Biochemist: How does a small helical binder grip a site where exposed phenylalanines and aliphatic side chains lie among charged groups? It has to cover the greasy parts without stranding the polar ones. Our target is an ATP-dependent DNA ligase family profile domain-containing protein from Bacillaceae, possibly just one domain.

Target sequence: MINRFLKPMLPSLSTDLPKGENWVYEVKYDGFRCLLYWDESSIIMTSRNGHELHTIFPEIPYYLKNLQGKIKHLLPLLIDGELCILENQFKASFEQIQKRGRLKQNDRIKKASELFPSSFCSFDLLALEGKYIYQQLFLQRKEKLQHLLHMLGVHTDEVSLTSPINYIPFTSDKVKLEKTVQTHESEGIVAKDITNKWSPGERANKWIKVKNLRVNTFFILGYDTENGFFHVGVIKDQTVFFTGLFSHGISPEEKEALIQIVKKNQNGKSGSFISLEPSICVDLSYLELYKNQLRQPRFVSFRFDVHWEECTWESLQKSH

Starting 64-residue minibinder: MKITEKELIKLLKEFKKNGDLSKEERIKVIEALLENANKNAADYLRKYFNPKEIKKFLRLLRER

In silico complex, binder last:
């Protein structure tokens, strides 16, 4: 007999995806971590913190109950996944699922389920035929999950916006997935070591998440000739507020052009730092704001369409 | 070598006509916008491009 819930295994955050023969990669969708328990009488969906999800997202158990005959011999099941409202094949809306997650009245829940349907995007199988399998290796668990989804009539090559249950595929092609995630502005990537097992409640180096970088617009404040960093800022409370510095992501030609303009239009010099009044705007990618500073910012592009006064602390905060 | 305002306008019109610029031309446009329109680049671009064209232009500059 299996429990309806196990404390989820959690990925560790990193700035870099691990490389090696034992690593595979999956799109990270932004929703509610969800364990889905399925037996002959019930489908129970439980959040990371133990809260009930199936009453708020009734379209999932309703859909699955209609397919139960196809997999009755495999019950009870325990499936690990992410409950999402999908925007496209590679991206979910955390805002939308948060809005749905706060609903309490049945009529509002029913209406929302029709207008903004959710999908259970499964990525692991923890129990099959009433027996735990999370002690098996990743590829064995993943293969069994894929087979289960095939029996339910789910195509497992890609996530479908119209399917109430999905399989999250994995790939060994790190570079291609990184480009796809960046292009579609999805949350990020989870790297999984195929030699490891699923462990209840563990936050370990078995699963490594890397968040897709955020992109926002800043103005140039100057250039430091000693270390080669440009300084950037925004307007906060009608004053210039320093928010970070970057040196990566800019081509040699672009860097030289920007350095020359900083030197030509400088507002002064203090040691190795050449200051510039706000004017030139750039997009930077970065992990997060940490203590009001950009973490790991990189140059993306010039924003010649933006006046520097538009780069405000308030607009930056809204994007988080 | 400095790129004049006339050269910048020529490159912007070329982009509007062809929908593309070579990598060398992208650098020249960047240099010219930094030099000739730094504080007023947005206003400068609006003289020659509608909002859809500006979006396409900026997407081109993002692609490397």

Structural biologist: All structures and binding effects here are predicted, not measured. Initially, binder helix 2 lies against a target helix bearing Ile261 and Lys264, while helices 2, 3 and 4 surround the target's loop residue Phe304.

Biochemist: What happens with p.Glu35Tyr and p.Arg46His?

Structural biologist: The pair is predicted to be neutral, so we keep the starting design. In helix 2, Tyr35 retains contact with target Ile261 but forfeits glutamate's salt bridge to Lys264. In helix 3, His46 hydrogen-bonds to the backbone of target Asp305, which arginine only grazes. Gains and losses may cancel.

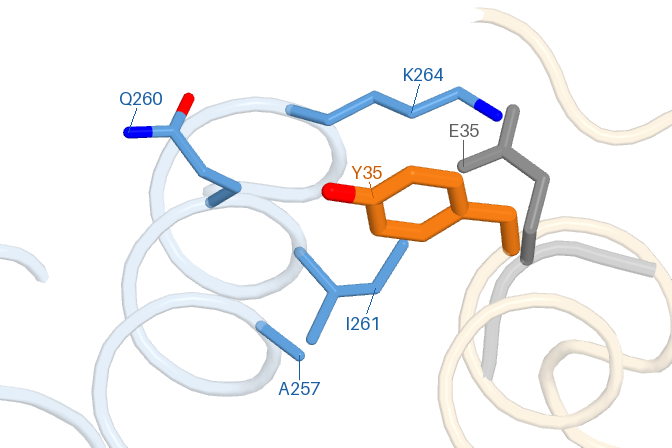
Position 35 in p.Glu35Tyr, with the old side chain gray, the new one orange, and target residues including Ile261 and Lys264 blue. Throughout, dashed lines are the polar contacts of just the one model drawn; a bond that most other predictions lack is treated as absent in the text.

Biochemist: And p.Glu35Tyr with p.Lys39Pro?

Structural biologist: Predicted affinity increases, making this the current lead. Tyr35 now lies against both Ile261 and Lys264 of the target. Loop residue Pro39 meets target Ser279, where lysine has no lasting contact. Proline may also stiffen the loop, though neither substitution can be credited alone.

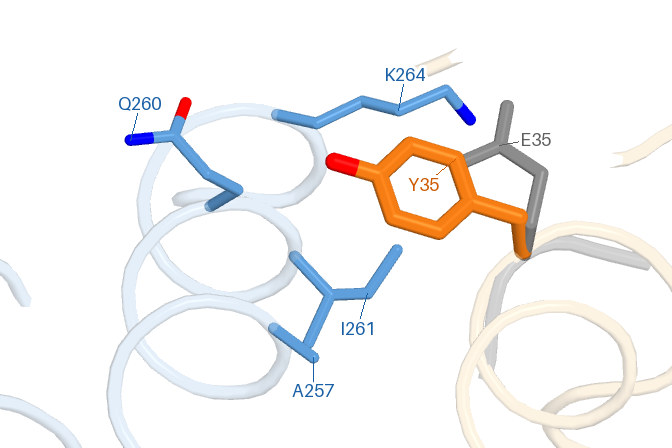
The p.Glu35Tyr substitution beside target Ala257, Gln260, Ile261 and Lys264.

Biochemist: What does p.Asp43Tyr do to that lead?

Structural biologist: Predicted affinity is much lower. Asp43, in helix 3, hydrogen-bonds to target His307, whereas tyrosine finds no stable partner. Binder Pro39 and Ala41 also lose contacts, suggesting that this region shifts.

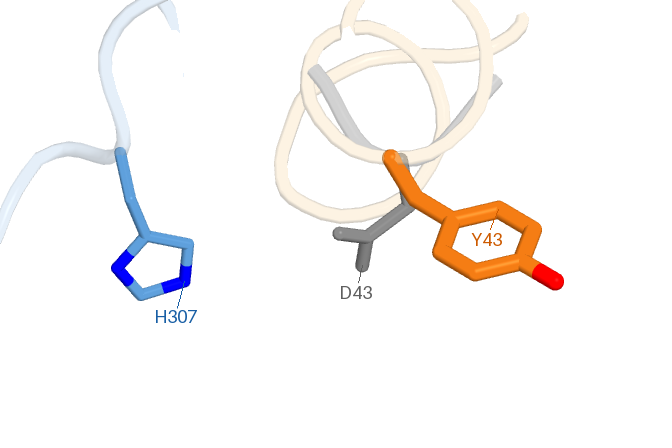
The p.Asp43Tyr substitution near target His307.

Biochemist: How about p.Asn38Val with p.Ala41Gly?

Structural biologist: That step is predicted to be deleterious. Loop residue 38 trades its hydrogen bond to target Ser279 for packing against Asn265, Ser279 and Ile280. Without alanine's methyl group, Gly41 scarcely reaches target Phe304, and binder Ile30 and Leu61 lose that ring too. Poorer coverage of it may outweigh the new contacts.

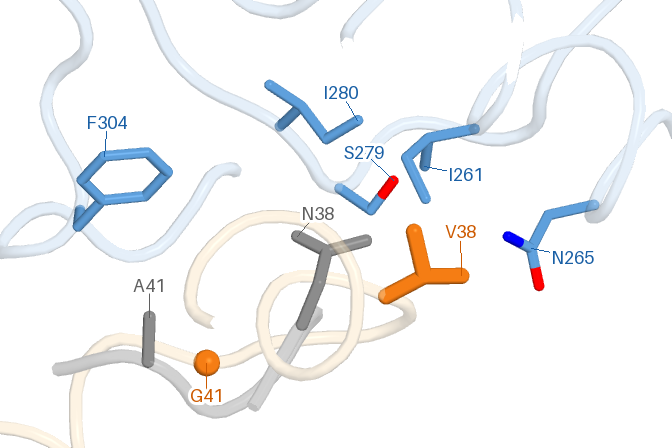
The p.Asn38Val and p.Ala41Gly substitutions with target Asn265, Ser279, Ile280 and Phe304.

Biochemist: What follows from p.Leu34Glu and p.Asn38Gln?

Structural biologist: Predicted affinity decreases sharply, and no reliable binding arrangement emerges. Leu34, in helix 2, normally nestles among target Ala257, Ile261, Ile280, Phe302 and Phe304. Burying a carboxylate there is probably costly, although the longer Gln38 could also disturb the bond to Ser279.

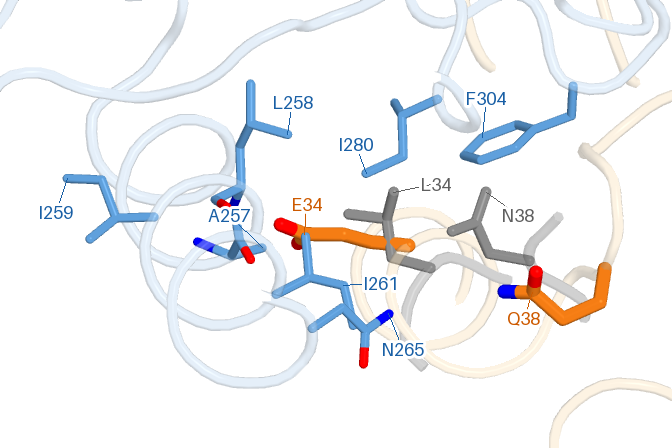
The p.Leu34Glu and p.Asn38Gln variant laid onto the earlier design's pose, near target Ile261, Asn265, Ile280 and Phe304.

Biochemist: Where does p.Ile27Arg take us?

Structural biologist: To lower predicted affinity. Ile27, in helix 2, only brushes target Ser251, Glu253 and Glu254. Arginine might seem suited to those acids, but it merely skims Glu253 and forms no salt bridge. Binder Arg62 also loses its packing on target Val300, but the contacts explain little.

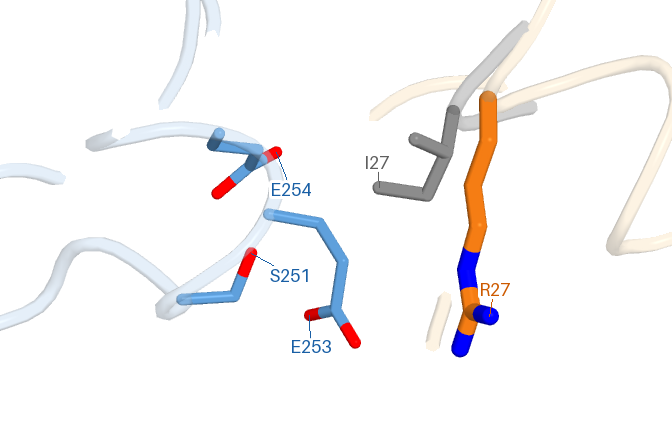
The p.Ile27Arg substitution beside target Ser251, Glu253 and Glu254.

Biochemist: And p.Leu34Phe together with p.Tyr35Asp?

Structural biologist: They are predicted to be strongly deleterious, leaving the binder's placement uncertain. A rigid ring may not fit leucine's niche, while the short, charged aspartate is a poor replacement for tyrosine against target Ile261. Either could be responsible.

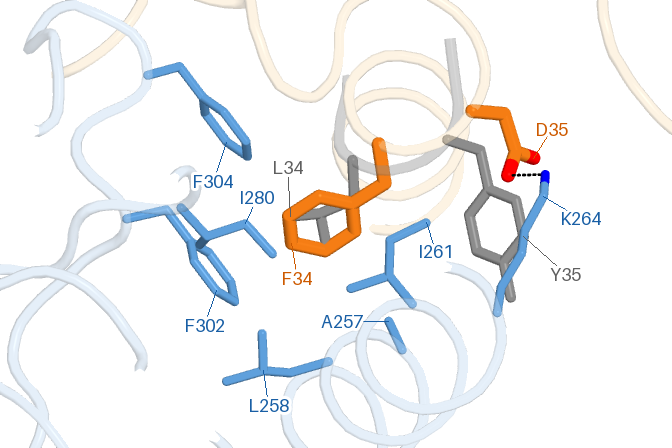
The p.Leu34Phe and p.Tyr35Asp substitutions with target Ile261, Lys264, Phe302 and Phe304.

Biochemist: What about p.Arg46Met?

Structural biologist: Predicted affinity falls steeply, with no dependable model of the complex. Arg46 makes only glancing contact with target Asp305 and His307, so direct contacts don't account for this. Histidine is tolerated there alongside Tyr35, hinting that polarity matters more than arginine itself.

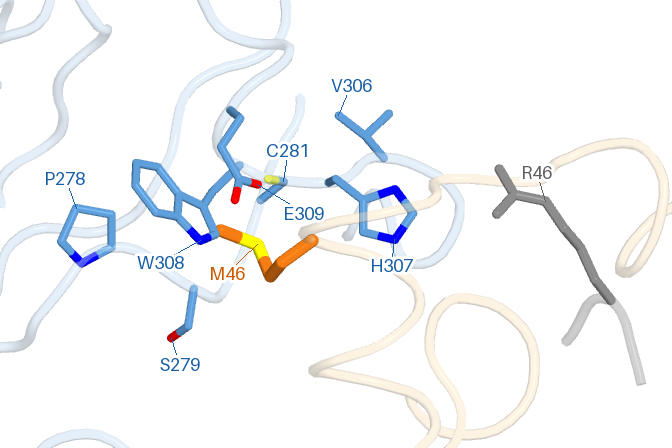
The p.Arg46Met variant laid onto the earlier design's pose, near target Val306, His307, Trp308 and Glu309.

Biochemist: How does p.Leu34Tyr fare?

Structural biologist: Its predicted affinity is far lower, and the binder finds no convincing position. This step isolates residue 34. Leucine's hydrophobic niche beside target Ile261, Ile280 and Phe304 apparently accommodates a bulky, hydroxyl-bearing ring poorly.

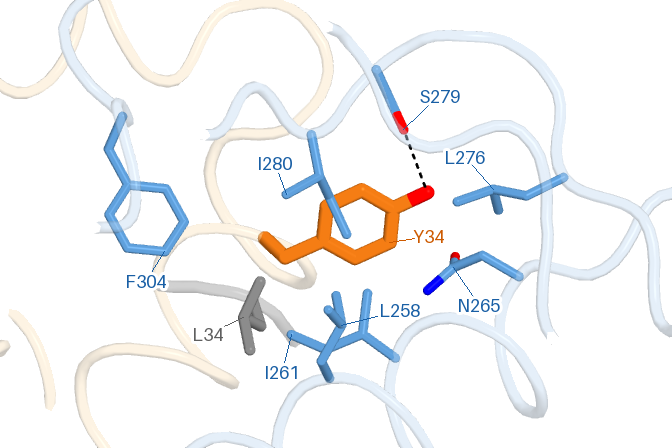
The p.Leu34Tyr substitution among target Leu258, Ile261, Ile280 and Phe304.

Biochemist: What is the effect of p.Ala42Ile?

Structural biologist: A large decrease in predicted affinity. Like alanine, Ile42 in helix 3 makes a backbone hydrogen bond with target Phe304 and touches Asp305 and His307. However, binder Asp43 loses its bond to His307, and Leu45 leaves Phe304. The branched side chain may displace its neighbors.

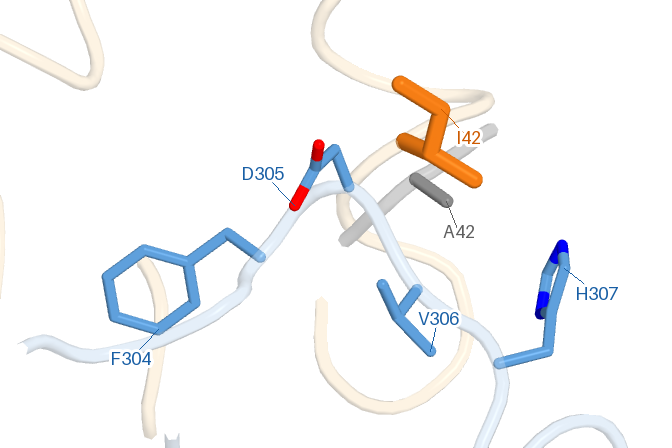
The p.Ala42Ile substitution against target Phe304, Asp305, Val306 and His307.

Biochemist: And p.Ile27Leu with p.Arg62Leu?

Structural biologist: The combination is predicted to be highly deleterious. Leu27 gains packing on target Glu253. In helix 4, though, Arg62 lies along the target's strand residues Val300 and Ser301, while the shorter leucine hardly reaches even Phe302. Binder Asp43 also loses its hydrogen bond. Lost reach at 62 is a plausible cause, but isn't isolated.

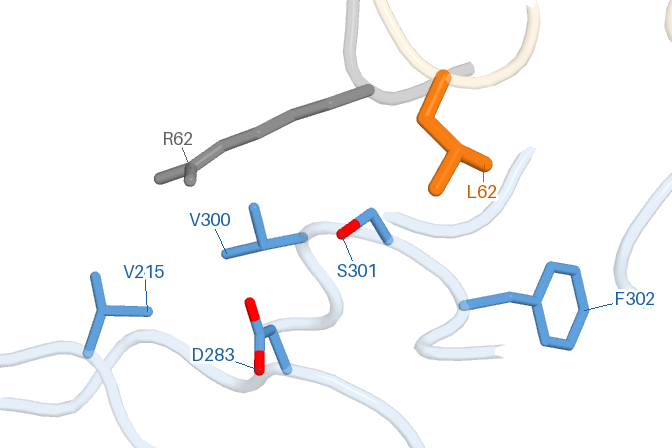
The p.Arg62Leu substitution near target Val300, Ser301 and Phe302.

Biochemist: What does p.Leu58Gln give?

Structural biologist: Higher predicted affinity, and it becomes the current lead. Leu58, in helix 4, simply rests against target Asp305. Glutamine keeps that contact, adds Arg303, and hydrogen-bonds to the backbone of Phe302 and Phe304. Its amide probably satisfies exposed peptide groups that leucine cannot.

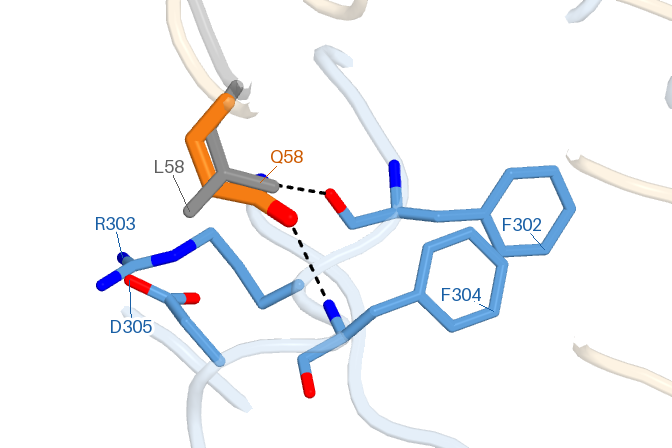
The p.Leu58Gln substitution beside target Phe302, Arg303, Phe304 and Asp305.

Biochemist: How do p.Leu34Trp and p.Tyr35Trp compare with that lead?

Structural biologist: Predicted affinity is much lower, and no trustworthy complex forms in the model. Two indoles replace side chains that both meet target Ile261. Crowding at 34 would fit the other aromatic variants, though Trp35 may contribute.

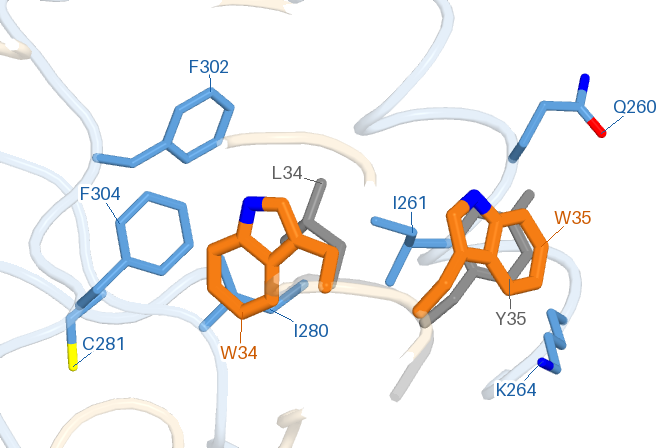
The p.Leu34Trp and p.Tyr35Trp substitutions with target Ile261, Lys264, Phe302 and Phe304.

Biochemist: What about p.Asn38Thr with p.Ala42Pro?

Structural biologist: This step is predicted to be beneficial and gives the new lead. Thr38 gives up the hydrogen bond to target Ser279, retaining only light contacts. Pro42, lacking an amide hydrogen, loses alanine's backbone bond to target Phe304, yet extends packing from Asp305 alone to Phe304 through His307. Its compact ring may fit where isoleucine's branches don't, although the two substitutions share the result.

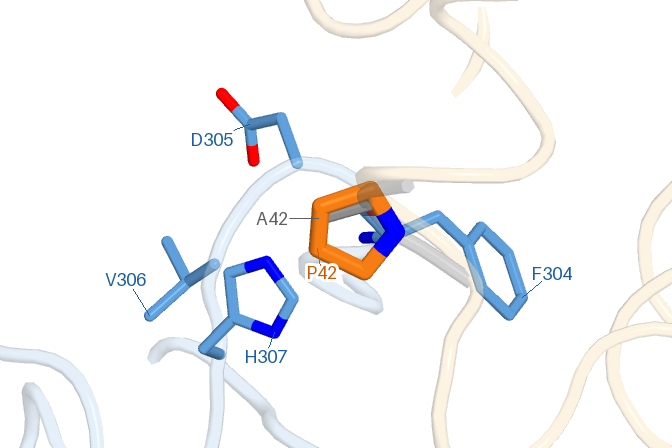
The p.Ala42Pro substitution against target Phe304, Asp305, Val306 and His307.

Biochemist: Which design is best overall?

Structural biologist: That one, carrying p.Glu35Tyr, p.Asn38Thr, p.Lys39Pro, p.Ala42Pro and p.Leu58Gln. Its interface is confidently modelled, and its predicted affinity is far higher than the starting design's.

Final sequence: MKITEKELIKLLKEFKKNGDLSKEERIKVIEALLYNATPNAPDYLRKYFNPKEIKKFQRLLRER

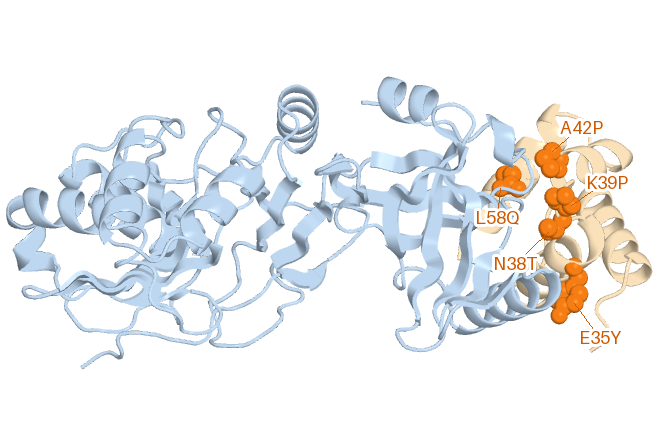
The whole final complex, with the target pale blue, the binder pale orange, and side chains that differ from the start as orange spheres.

Biochemist: So what does this target want?

Structural biologist: The predictions favor a close hydrophobic collar around target Phe304, built from binder Ile30, Leu33, Leu34, Ala41, Pro42, Leu45 and Leu61. Position 34 suits leucine, as every charged or aromatic variant there fares badly. Position 58 favors an amide that bonds to the target's backbone. Tyr35 with Pro39, and Thr38 with Pro42, are favored as pairs. At the rim, binder Arg62 covers target Val300 and Ser301, and Arg64 forms a salt bridge with Glu254. The predictions argue against arginine at 27, isoleucine at 42, tyrosine at 43 and methionine at 46, and more tentatively against shortening residues 41 or 62.